Variants of a minibinder against a bacterial kinase

The target is a bacterial kinase: MQLILLIGIQASGKSTFYKKRFVDTHIRINLDMLKTRHREWILFQACLEAKQPVVIDNTNPTKKDRSRYILPARSAGFRIIGYYFQTLVDDALSRNRRRDRGKVIPDRGIQATQAKLEPPSYEEGFDDLFTVSIAGRGSFSVCRI

The starting minibinder: DESAEDMQILAEQIAIVLKLLASQGNDKYIETLELFNKAFGRDDKADINVINFVKREVKEFKS

All structures and outcomes here are computed predictions, and none has been tested by experiment.

1. With the starting binder as the template, what does Q13V/L20V do? Prediction: Affinity falls sharply. In the template, binder Q13 hydrogen-bonds to target Y18 and the backbone of H26 and R28, while binder L20 rests against target A50 and Q52. Valine is shorter than either and has no polar side-chain atoms. The variant cannot be placed reliably on the target, and either edit could be responsible.

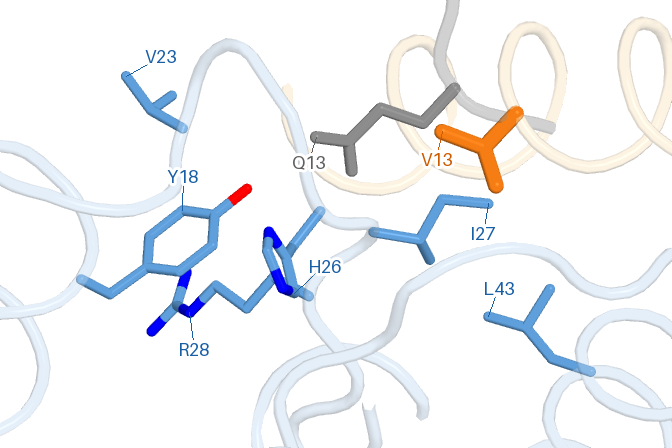
Q13V near target Y18, H26 and R28, with the old side chain gray, the new one orange and target residues blue. Throughout, dashed lines are the polar contacts of just the one model drawn; the discussion ignores those that don't recur across predictions.

2. How does Q13M/F36L compare with the template? Prediction: It comes out far behind, with no dependable binding pose. Methionine has roughly glutamine's reach but lacks its amide, and leucine replaces the aromatic ring that lies against target R39 and I42. Both losses may matter.

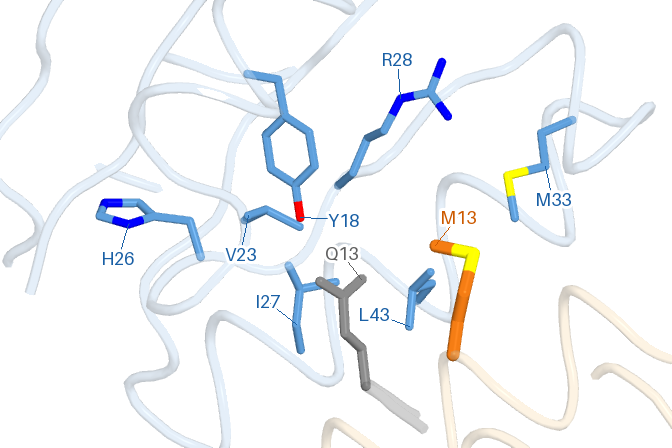
Q13M among target Y18, I27, R28 and M33.

3. What follows from Q13F/N26D? Prediction: A large loss. Phenylalanine cannot supply the hydrogen bonds of binder Q13. In the binder's loop, N26 hydrogen-bonds to target E49, which aspartate might repel, though the modelled pose is too uncertain to tell.

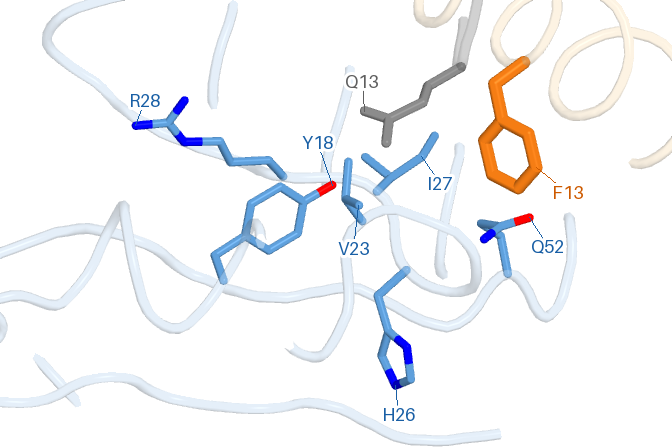
Q13F laid onto the template's pose, near target Y18, I27 and R28.

4. How does Q13F/F36E fare? Prediction: It binds far more weakly, and its placement is again unclear. The edits put a nonpolar ring at a hydrogen-bonding site on the binder's first helix and a charge at a packing site on its second, plausibly a mismatch at both.

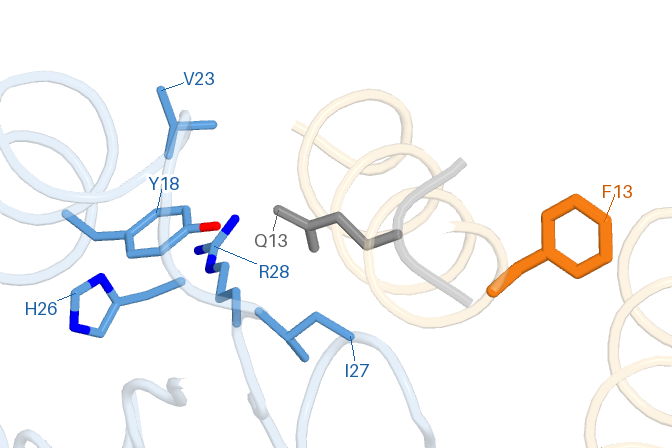
Q13F superimposed on the template's pose, beside target Y18, H26 and R28.

5. What is the effect of D6S/I14W? Prediction: Affinity is about level. Serine gives up a salt bridge to target K19, while tryptophan covers target I42 and L43, where isoleucine only grazed L43. The pose shifts, and binder Q13 loses its bonds to target Y18 and H26. The added packing may offset these losses, and the template is unchanged.

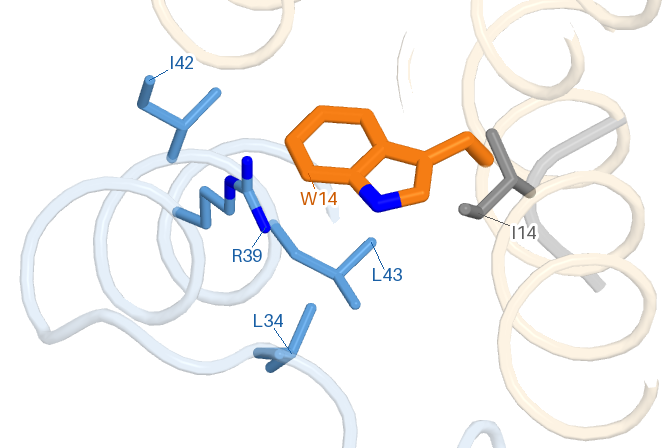
I14W beside target L34, R39, I42 and L43.

6. Where does Q13M/K28R stand? Prediction: Far behind the template, without a trustworthy pose. Arginine keeps the positive charge that pairs binder K28 with target E49, so the missing amide at binder position 13 is the likelier cause, although that edit is not tested alone.

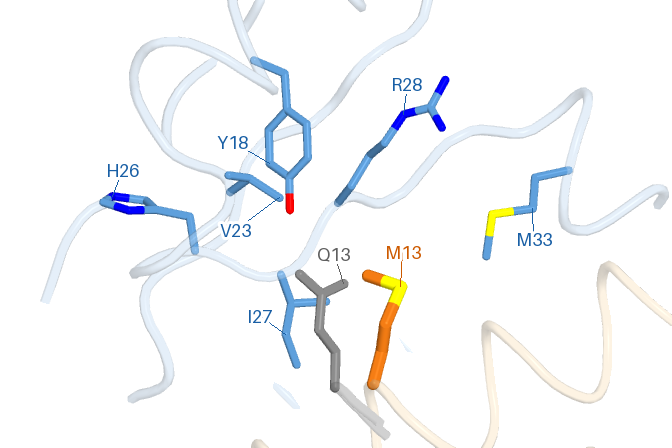
Q13M with target Y18, H26, I27 and R28.

7. What happens with I9L/A39E? Prediction: A large gain. On the binder's second helix, A39 hardly reaches target R39. Glutamate forms a salt bridge with that arginine, hydrogen-bonds to target H38, and packs against both and I42. Leucine at binder position 9 loses isoleucine's contact with target V23, so the new charge pairing probably explains more of the gain. Both edits enter the template.

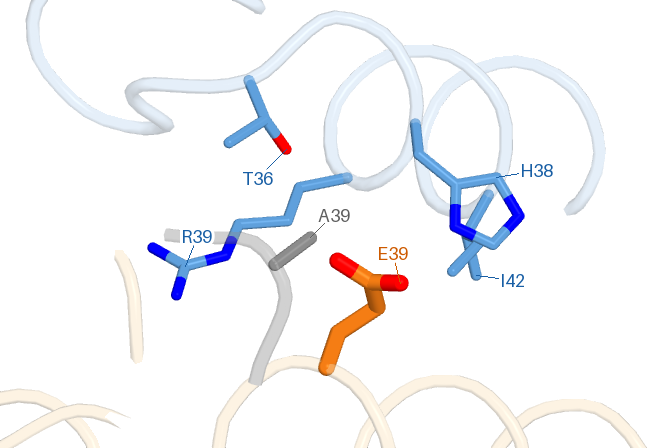
A39E near target H38, R39 and I42, with the old binder laid onto the new pose.

8. How does L35H/E39K change things? Prediction: Affinity drops steeply. Histidine still touches target I42, as leucine did. Lysine keeps only a backbone hydrogen bond to target R39, losing the salt bridge and the contacts with target H38. This suggests that the patch favors an acidic partner, though a more polar binder residue 35 may also cost something.

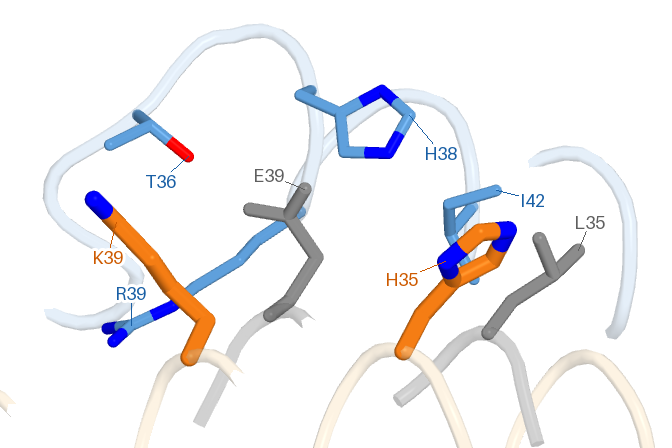
E39K and L35H facing target H38, R39 and I42.

9. What does Q13H/D43G do? Prediction: The variant binds more tightly. Like glutamine, histidine packs against target I27 and R28 and hydrogen-bonds to the R28 backbone. Glycine, in a binder loop, just brushes target R39, where aspartate had no lasting contact. Elsewhere, binder D6 gains salt bridges to target K19 and R28, and binder L9 meets target V23. The first helix may sit better, but neither edit can take sole credit. Both are carried forward.

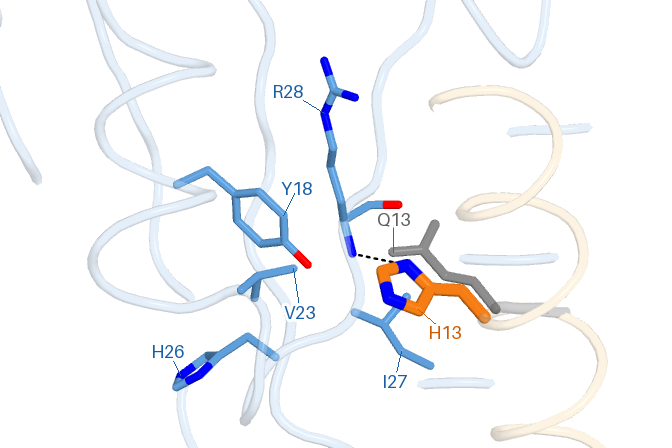
Q13H beside target V23, I27 and R28.

10. How does D1N/L20K compare? Prediction: No appreciable change. At the binder's N-terminus, asparagine loses a backbone hydrogen bond to target G102. Lysine preserves leucine's packing against target A50 and adds hydrogen bonds to target Q52 and the K51 backbone, so its long hydrocarbon stem may stand in for leucine. Neither edit is kept.

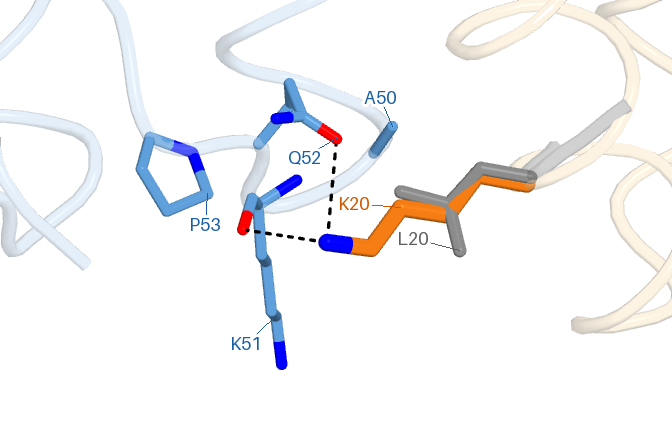
L20K alongside target A50, K51 and Q52.

11. What comes of H13R/K28N? Prediction: Binding is much weaker. Arginine hydrogen-bonds to the backbone of target V23 in place of R28, while asparagine keeps binder position 28 in contact with target E49. Salt bridges from binder D6 to target R28 and from binder E39 to target R39 also disappear. A long, positive side chain may fit poorly beside target R28.

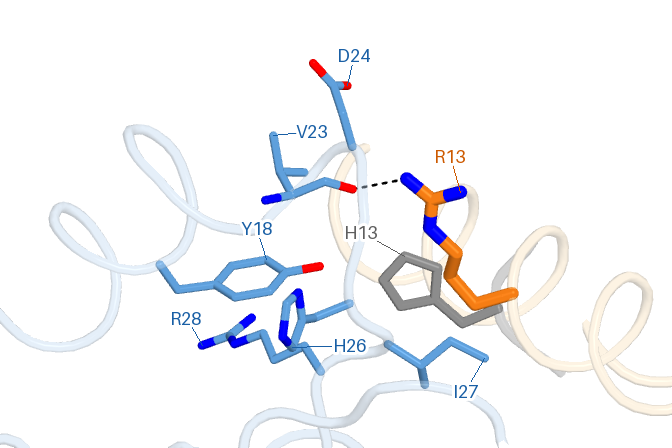
H13R near target V23, I27 and R28.

12. Where does D6E/N37D land? Prediction: Roughly even with the template, which stays. Glutamate keeps aspartate's contacts with target R28 and M33 and trades a salt bridge with target K19 for one with K103. Binder position 37 has no persistent target contact before or after.

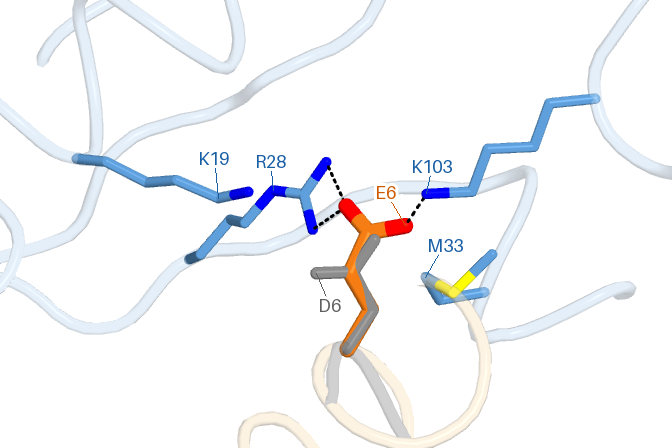
D6E among target K19, R28, M33 and K103.

13. What is the result of H13E/K28H? Prediction: Affinity falls. Glutamate retains the bond to the target's R28 backbone and adds one to Y18, while binder H28 hydrogen-bonds to target E49 where lysine packed. These contacts do not explain the loss. The cause may be indirect, since binder D6 loses its salt bridges and binder L9 leaves target V23.

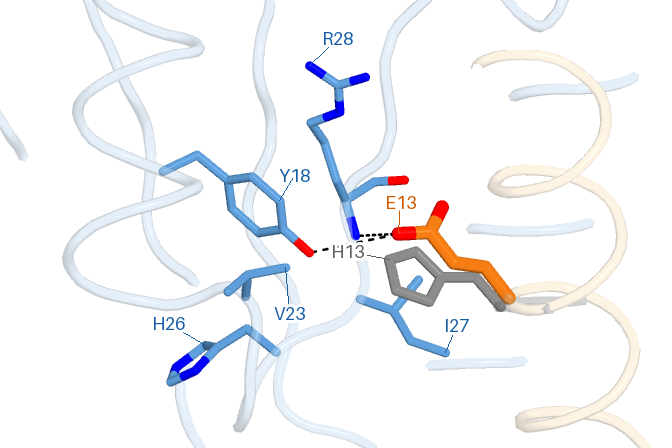
H13E with target Y18, I27 and R28.

14. How does F36R/D47Y fare? Prediction: It ends up far behind. Arginine turns to target H38, abandoning phenylalanine's packing against target I42 and L43. On the binder's third helix, tyrosine leans on target R39 but cannot replace aspartate's salt bridges to target K35 and R39. Binder H13 also loses its hold on target R28. Lost nonpolar packing and lost charge pairing could both contribute.

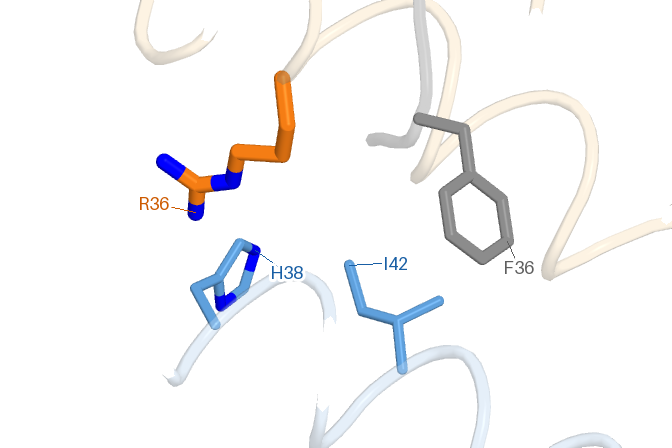
F36R near target H38 and I42, with the old binder laid onto the new pose.

15. What does D6Q/D47E do? Prediction: Affinity holds about steady, and the template is retained. Glutamine stays against target M33 but drops the salt bridges to target K19 and R28, suggesting that they are dispensable. Glutamate preserves the pairing of binder position 47 with target K35 and R39.

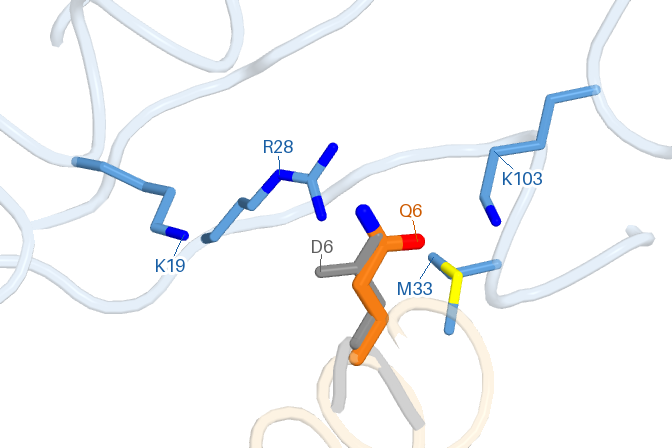
D6Q beside target K19, R28 and M33.

16. What follows from D6M/F36M? Prediction: A large loss. Binder M6 packs against target K19, R28 and M33 without salt bridges, and binder M36 touches target R39 and I42 but no longer L43. Because other uncharged residues at binder position 6 appear tolerated, removing the ring at 36 is the more probable cause.

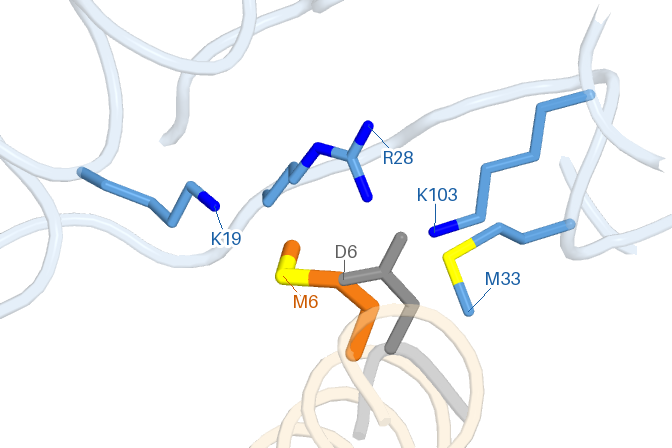
D6M among target K19, R28, M33 and K103.

The best design is variant 9, which carries I9L/Q13H/A39E/D43G and comes out far ahead of the start in the prediction: DESAEDMQLLAEHIAIVLKLLASQGNDKYIETLELFNKEFGRGDKADINVINFVKREVKEFKS

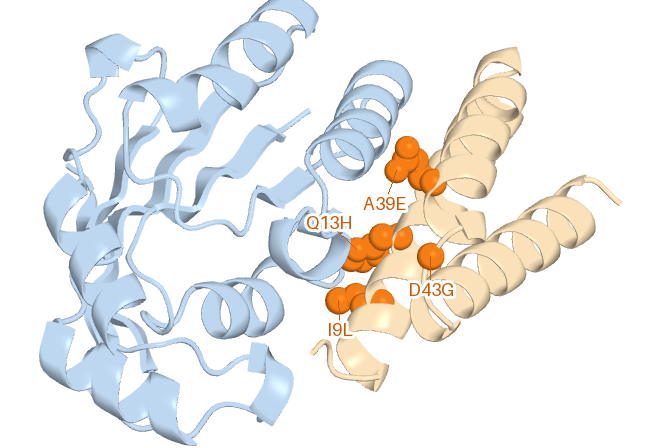
The final complex, with the target pale blue, the binder pale orange and side chains that differ from the start as orange spheres.

For this target, the predictions favor an acidic side chain at binder position 39, facing target H38 and R39, and histidine or glutamine at binder position 13, hydrogen-bonding to the target's R28 backbone. They also favor keeping binder F36 against target I42 and L43, and aspartate or glutamate at binder position 47 near target K35 and R39. Binder L10, V17 and L21 supply nonpolar packing but are never varied, while positions 6 and 20 accept some polar replacements.

Since every edit comes paired with another, the choices to avoid are inferred. In the binder, the predictions disfavor nonpolar residues, arginine or glutamate at 13, lysine at 39, and loss of the aromatic ring at 36.